Fitting a small helical binder to a bacterial transcription regulator

How do you cover a greasy protein surface without stranding the polar groups scattered across it? That is the chemical problem at this site on a putative bacterial transcription regulator, where strands, helices and loops mix hydrophobic side chains with amides, charges and exposed backbone. Every structure and binding effect described here is computed, not measured.

The target sequence: MNPFDDWLTQLDPRHSPAELFDYMPNVMYFVKDCEGRIMTGNQAFAERCGCRSPDELFGKRDEELFPLYMAEKFRRDDELLLKNGTSLLNLIELFPTREGLPEWFITQKLPLFERSGKIHGLCGIVQSYERMLDHSQNPLFQVVQYIRSHYAEHLSVPDIAKQFGFSERQLERRFADTFRISPSQYLIRLRVLIASDRLKYTIEPIADIAIDCGFYDHSNFIHHFKRILGMTPLVYRKRYRTTG

The starting design, a 66-residue minibinder: MKELEEKLEKVKKEKKYVEFLIKQIKKYFDTNDVIVKLAIAVLEQKVKFLDFSIEYYEDLIKKAKQ

This is the structural model for those sequences.
């Protein structure tokens, strides 16, 4: 019996088998124990993590699989869930993919219990929120793609709204309802996240990175960077820079 | 025009299918189960996106007829 099967025998049998998600290729599924170790996941989740199969996930922690700022965010969310025994639903988050620019994801996390009612771990599903928009023929998919493709350029929300058949008010409302932030806030967050990646992996001057990411005012860049990532670009580089 | 009407019909059909899946899940599975709740939450979010799409395409078709 593998270690996951041992752990599973302690789980309340009233939980349905999560293998159902093996038949939903657009859904990434995972299970963690109370110490944050991944116990299993489906093939889609394994591939997102850079693993060839779910067997490679066993025992791994988020820090081994994702950038540190993501792993820290996931750890904080998981700790809250495990402490309180409460679900974390509809976490709509902008995160980098393995191959590209930041994309929107939606995550659901629920506690798993032993027969006694004691918390035994958590399970979660992750989906590409943008893929859900695309498969639903939702016009905001095109808006997100446009902003991502032109993030370094001057972008006008009124012009974007007109281009995609919205009034400015409609776009602002629908975008905020869907992503919890405005289109302008998405653009700023996208630019900051791209800049943070370049700070980590390059030795380019901070001022040059800011310009390349579409910030034309150095103090404005520092302000938004600090607001979104909690520290200045210089401090971020010192803390997270990989050897180049 | 025909392209917009085809998109609208496709979205309406998909919405009916997703609503049917939600109904079947609620009928045949324990809705207090954690995994069942996750599956329903996924499908309900998709319905919201499809509703938005329907509203959007209906508005574009209405404007195109003016």
């Amino acid at each position: 019996m593998n270690p996951f099967d041992d752990w599973l025998t302690q789980l309340d049998p009233r939980h349905s088998p999560a293998e159902l998600f093996d038949y939903m290729p657009n859904v990434m599924y995972f299970v963690k124990d109370c110490e944050g170790r991944i116990m299993t996941g489906n093939q889609a989740f394994a591939e997102r993590c850079g693993c060839r199969s779910p067997d490679e996930l066993f025992g791994k922690r988020d820090e081994e699989l994702f950038p540190l700022y993501m792993a820290e965010k996931f750890r904080r969310d998981d700790e809250l869930l495990l402490k309180n025994g409460t679900s974390l639903l509809n976490l709509i988050e902008l995160f980098p993919t393995r191959e590209g620019l930041p994309e929107w994801f939606i995550t659901q996390k629920l506690p798993l219990f032993e027969r006694s009612g004691k918390i035994h771990g958590l399970c979660g599903i992750v989906q590409s929120y943008e893929r859900m928009l695309d498969h639903s023929q939702n016009p905001l998919f095109q808006v997100v793609q446009y902003i991502r493709s032109h993030y370094a350029e001057h972008l006008s929300v009124p012009d974007i709204a007109k281009q995609f058949g919205f009034s400015e008010r409609q776009l602002e409302r629908r975008f905020a309802d869907t992503f919890r932030i405005s289109p302008s806030q998405y653009l700023i967050r996208l630019r900051v996240l791209i800049a943070s990646d370049r700070l980590k992996y390059t030795i380019e001057p901070i001022a040059d990175i800011a310009i390349d990411c579409g910030f034309y005012d150095h103090s404005n860049f520092i302000h938004h960077f600090k607001r979104i990532l909690g520290m200045t670009p210089l401090v971020y580089r010192k803390r997270y820079r990989t050897t180049g | 025009m025909k392209e917009l009407e085809e998109k609208l019909e496709k979205v309406k059909k998909e919405k009916k299918y997703v609503e049917f899946l939600i109904k079947q899940i609620k009928k045949y599975f324990d809705t207090n189960d954690v995994i069942v709740k996750l599956a329903i939450a996924v499908l309900e979010q998709k319905v919201k996106f499809l509703d938005f799409s329907i509203e959007y395409y209906e508005d574009l078709i209405k404007k195109a007829k003016q």

The binder meets the target mainly through its second helix. Each mutant is built from the best design so far, the current lead, and compared with it. All mutations are in the binder.

Relative to the starting design, F52T makes a poorer predicted binder. The F52 ring, on the second helix, rests against target N138, P139, L140, F166 and R174. Threonine offers only a hydrogen bond to N138, apparently too little to replace that broad contact.

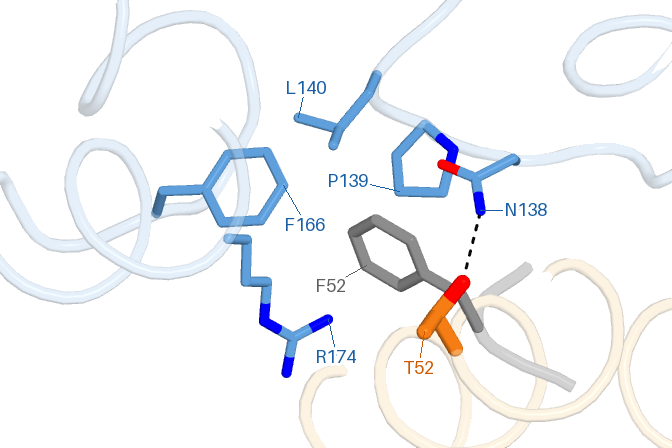
F52T beside target N138, P139, L140, F166 and R174, with the old side chain gray, the new one orange and target residues blue. Each close-up shows one of several predicted models, with close polar atoms joined by dashes; a bond that most other predictions lack is treated as absent in the text.

Let's talk about D33S. It leaves predicted binding about the same. At the start of the second helix, D33 hydrogen-bonds to target S16, including its backbone, while serine finds no lasting partner. Those bonds seem to be worth little, perhaps because water can replace them.

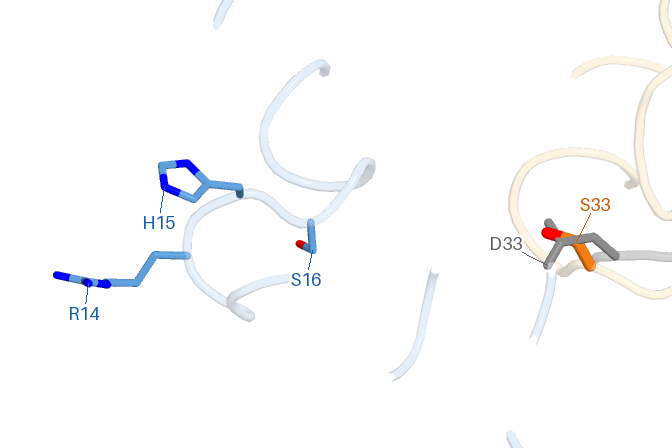
D33S near target R14, H15 and S16.

Introducing F49L roughly keeps the predicted affinity. Midway along the second helix, leucine retains target Y129, L133 and the backbone hydrogen bond to N138, but trades M132 and T178 for F141. Binder Q45 and K46 gain contacts while L50, F52 and S53 lose some, so the changes may cancel. The starting design remains the current lead.

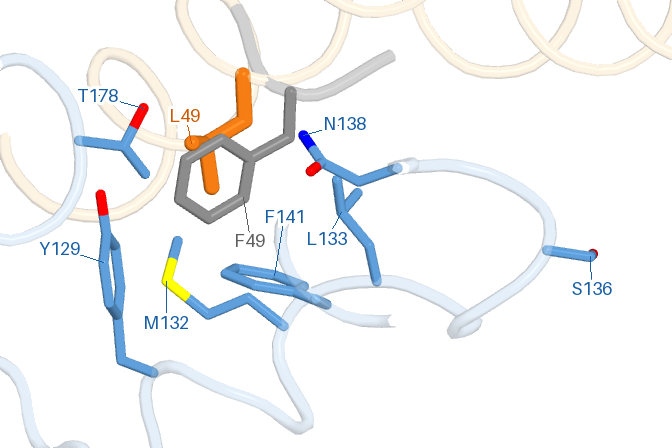
F49L among target Y129, M132, L133, N138 and F141.

Together, I35L, K46R and Y57W make a poorer predicted binder. Leucine keeps target F21 and exchanges S16 for P17, and arginine, like lysine, only skims the surface. Tryptophan loses the hydrogen bond from Y57 to the target's Q137 backbone. That is a plausible cost, though the mutations cannot be separated.

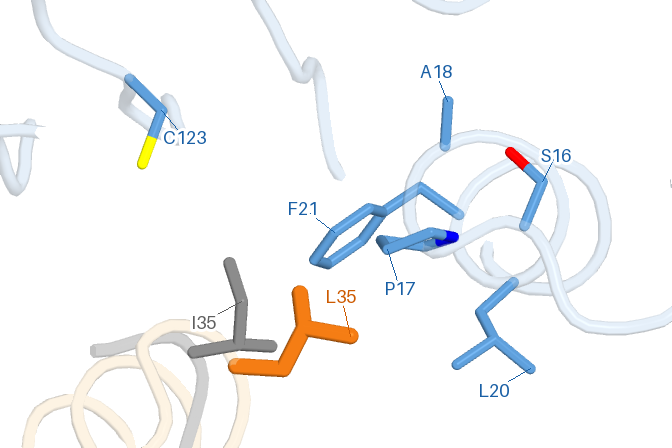
I35L near target S16, P17 and F21.

Next is Y56R, which badly hurts predicted binding. Late in the second helix, Y56 lies against target P139 and F166 and hydrogen-bonds to the F164 backbone. The mutant cannot be placed reliably on the target, so its contacts are unknown. A flexible, charged chain is probably a poor substitute for a ring here.

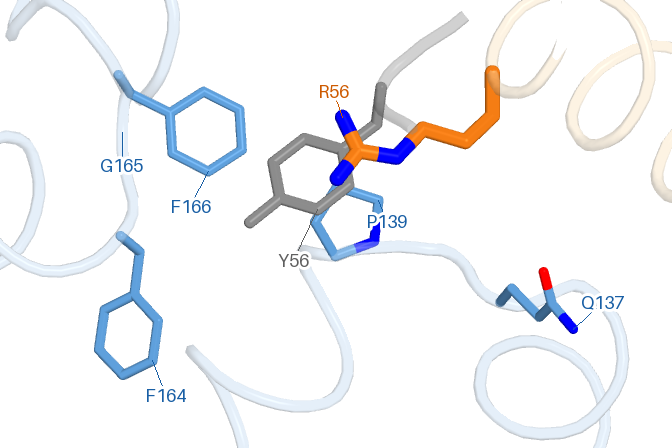
Y56R with target P139, F164 and F166.

Introducing I35A, L50N and Y56F lowers the predicted affinity. Alanine only grazes target F21, and asparagine loosens the contact with S136. Phenylalanine still covers target P139 and F166, and adds G165, but has no hydroxyl for the F164 backbone. Binder F49 also loses its backbone bond to target N138. Any of these losses could contribute.

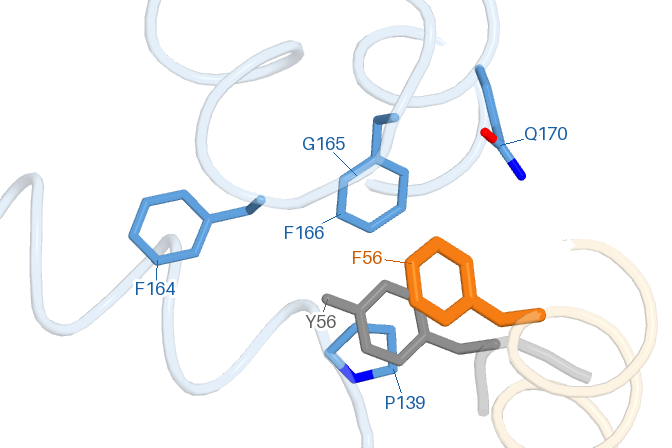
Y56F beside target P139, F164, G165 and F166.

Relative to the current lead, D33P makes a far better predicted binder. Proline gives up the bonds to target S16 and nestles against R14, while binder I35 loses touch with target F21. Since serine shed the same bonds without benefit, the gain likely comes from proline itself, whose rigid ring suits the first turn of a helix and offers a nonpolar face. This becomes the current lead.

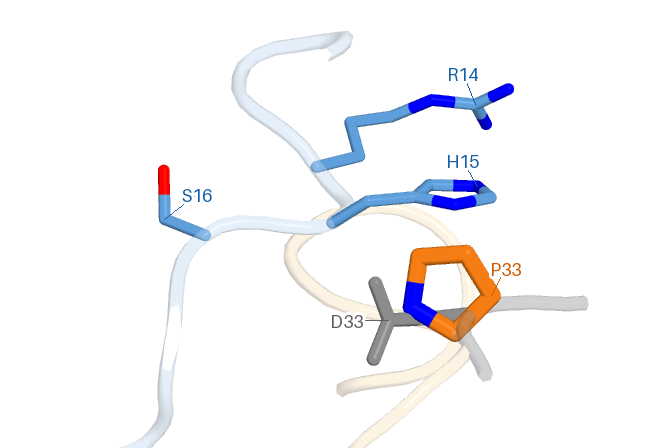
D33P near target R14, H15 and S16.

Now consider Y28N, Q45R and Y56F. They sharply hurt predicted binding, and no dependable complex emerges. Y28, on the first helix, has no steady target contact, but Q45 fits against target I106, Y129 and M132, where a longer, charged arginine might be awkward. Y56F again removes a hydroxyl. The blame cannot be assigned.

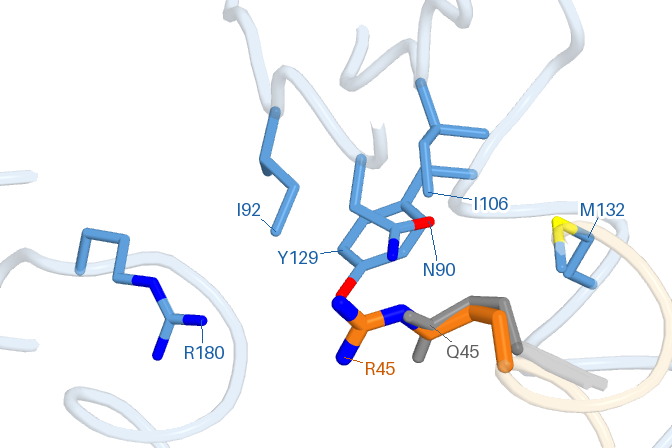
Q45R with target I106, Y129 and M132.

Introducing E14Y, I35A and V42S raises the predicted affinity. On the first helix, tyrosine brushes target H135, where glutamate had no steady contact. Alanine lightens the contact with target A18. Serine turns valine's nonpolar contact with target Q127 into a hydrogen bond, a sensible match for an amide, although no mutation earns the credit alone. All three join the current lead.

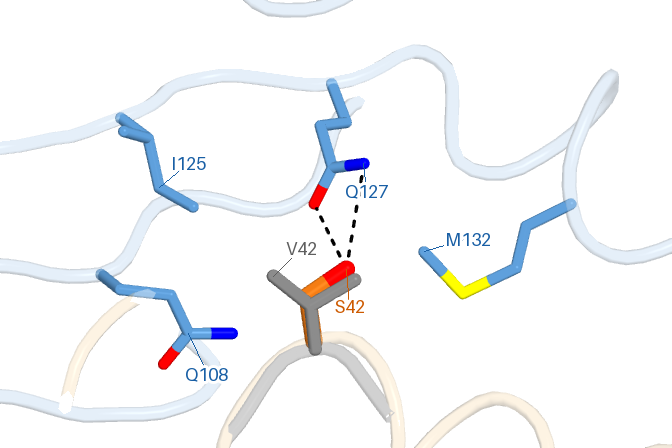
V42S near target Q108, I125, Q127 and M132.

P33N makes a far poorer predicted binder than the current lead. Asparagine only glances off target R14, and binder V34 picks up target C123, suggesting that this end of the helix shifts. That fits the idea that proline holds it in position.

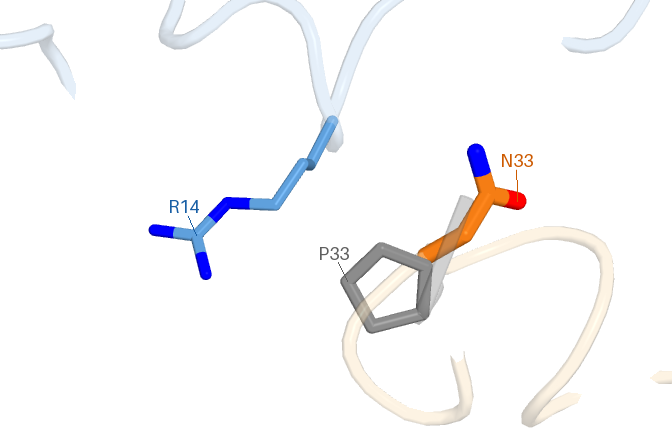
P33N beside target R14.

Let's talk about N32K. It greatly hurts predicted binding. N32, in the loop between the binder's helices, lightly touches target R14, S16 and A18, whereas lysine has no steady partner. Binder P33 loses target R14, while V34 and A35 gain target C123 and F21. Asparagine often caps the start of a helix, so its role may be to position its neighbors.

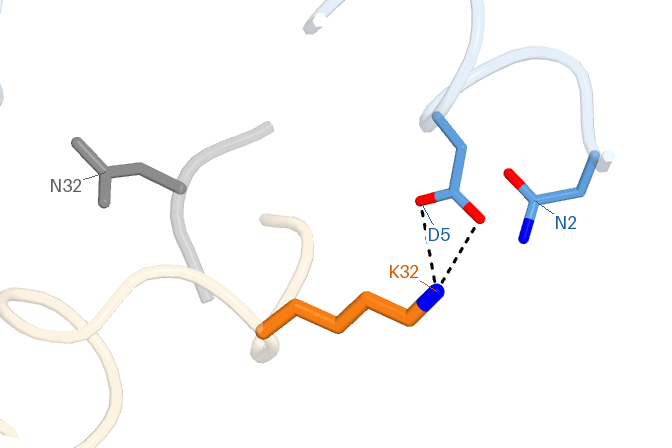
N32K with target N2 and D5, the old binder laid onto the new pose.

Introducing F29Y keeps the predicted affinity about level. This first-helix phenylalanine only grazes target R14, and tyrosine makes no steady contact. The extra hydroxyl seems unimportant here, and the current lead stays.

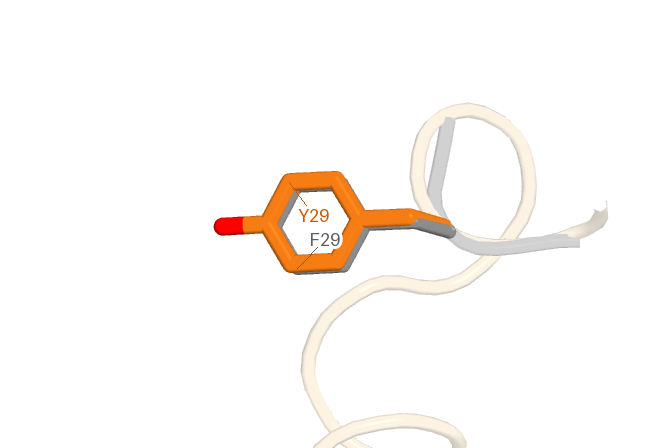
F29Y, with no target residue close enough to be drawn.

Together, Y14A, L38A and S42I make a far poorer predicted binder. L38 spreads across target F21 and the strand residues Q108, L110 and I125, most of which alanine cannot reach. Isoleucine trades the hydrogen bond to target Q127 for contact with I106 and M132, and Y14A gives up H135. Binder P33 and V34 lose contacts too, though A41 gains some. Hollowing out position 38 is a likely cost, but is not tested alone.

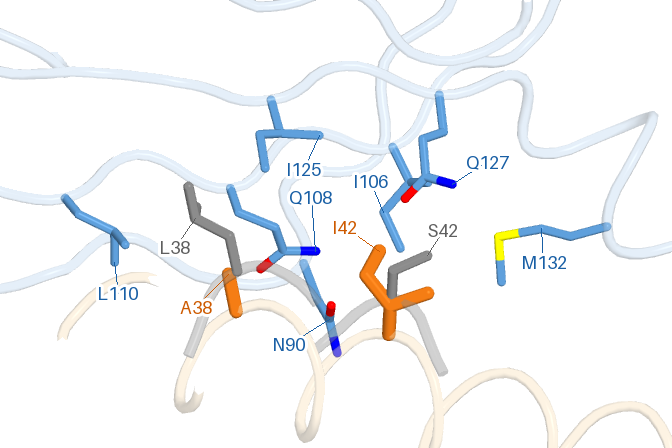
L38A and S42I with target I106, Q108, L110, I125, Q127 and M132.

Next come P33D, E55G and L60M, which strongly hurt predicted binding. Aspartate leaves target R14 and just reaches P17. Glycine erases the salt bridge from E55 to target R174 and may loosen the helix, while methionine, like leucine, skims target G165. Binder F52 also loses target P139. Given the earlier results at position 33, losing proline could explain much of this.

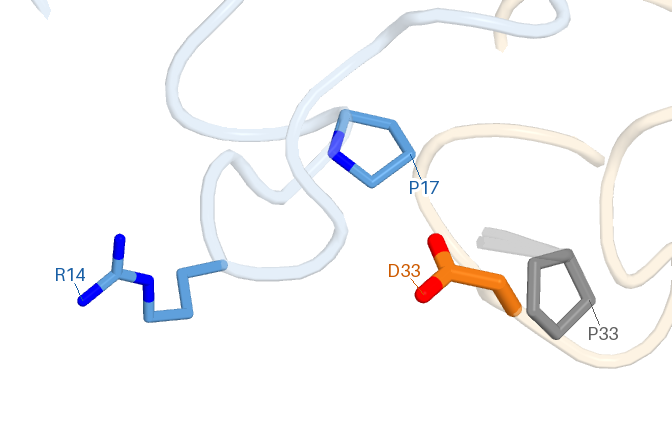
P33D near target R14 and P17.

Introducing F49H leaves the predicted affinity about unchanged. Histidine keeps target Y129, M132 and L133, loses T178, and hydrogen-bonds to Y129 and N138. Binder K48 gains a salt bridge to target D177. The site seems to tolerate a polar ring without rewarding it, and the mutation is not kept.

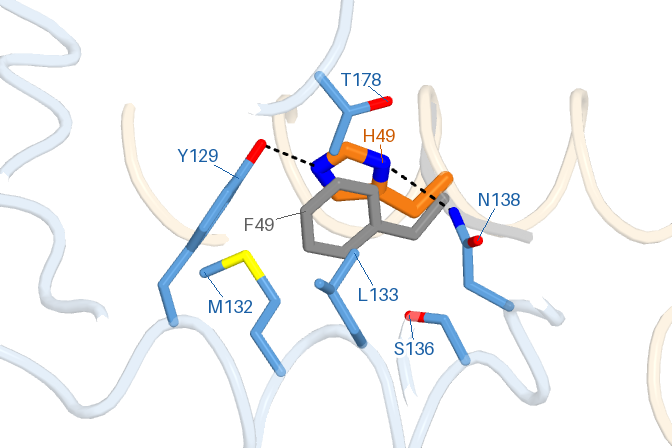
F49H among target Y129, M132, L133, N138 and T178.

Relative to the current lead, K7S, V34I and L38Y make a far poorer predicted binder. Position 7 only brushes target Q137 either way. Isoleucine keeps target L110 but swaps H15 and L112 for C123, and tyrosine hydrogen-bonds to Q127 while abandoning F21 and L110. Binder P33 loses target R14, and Y57 its bond to the Q137 backbone. The bulkier pair may push the helix out of its seat.

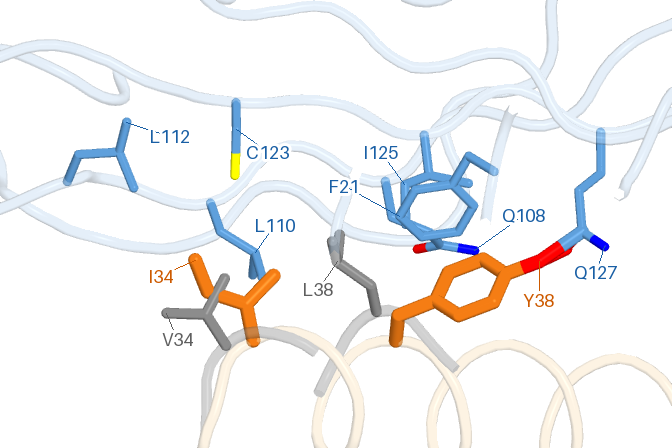
L38Y and V34I with target F21, L110, L112, C123 and Q127.

Let's talk about F49L, now in the current lead. It helps predicted binding. Leucine drops target T178 but keeps Y129, M132, L133 and the backbone bond to N138. Binder A41 reaches target L89, while Q45 meets N90 and turns its contact with Y129 into a hydrogen bond. Q45 makes similar gains in the earlier F49L mutant, but this time L50, F52 and S53 lose nothing, which may explain the difference. The mutation is kept.

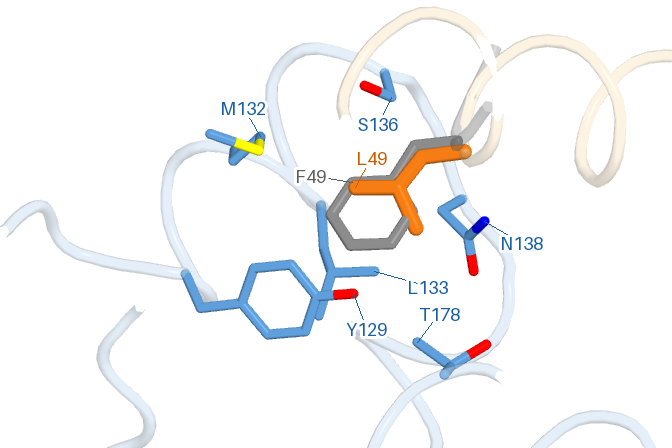
F49L among target Y129, M132, L133, N138 and T178.

The best design overall carries E14Y, D33P, I35A, V42S and F49L. It is predicted to bind far better than the start, with a confidently modelled interface.

Its sequence: MKELEEKLEKVKKYKKYVEFLIKQIKKYFDTNPVAVKLAIASLEQKVKLLDFSIEYYEDLIKKAKQ

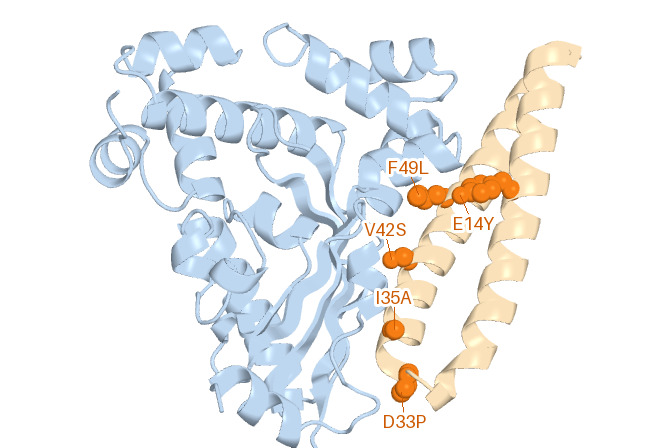
The final complex, with the target pale blue, the binder pale orange and side chains that differ from the start as orange spheres.

So what does this target want? The predictions favor a helix held at both ends. At one end, they favor proline at binder position 33, against target R14, with asparagine just before it. At the other, they favor aromatic F52 and Y56 over target P139 and F166. In the model, binder S53, Y56 and Y57 satisfy exposed target backbone, and E55 pairs with target R174.

In between, the favored designs place medium-sized hydrophobic residues, V34 and L38, on the target's strands, and polar S42 and Q45 toward target Q127 and Y129, though this evidence comes from combined mutations. Position 49 accepts phenylalanine, histidine or leucine, with leucine preferred in the improved background.

The predictions argue against replacing P33 or N32, shrinking F52 to threonine or putting arginine at 56, and more tentatively against resizing L38. An added hydrogen bond is no guarantee of better predicted binding, especially when it comes at the cost of nonpolar contact.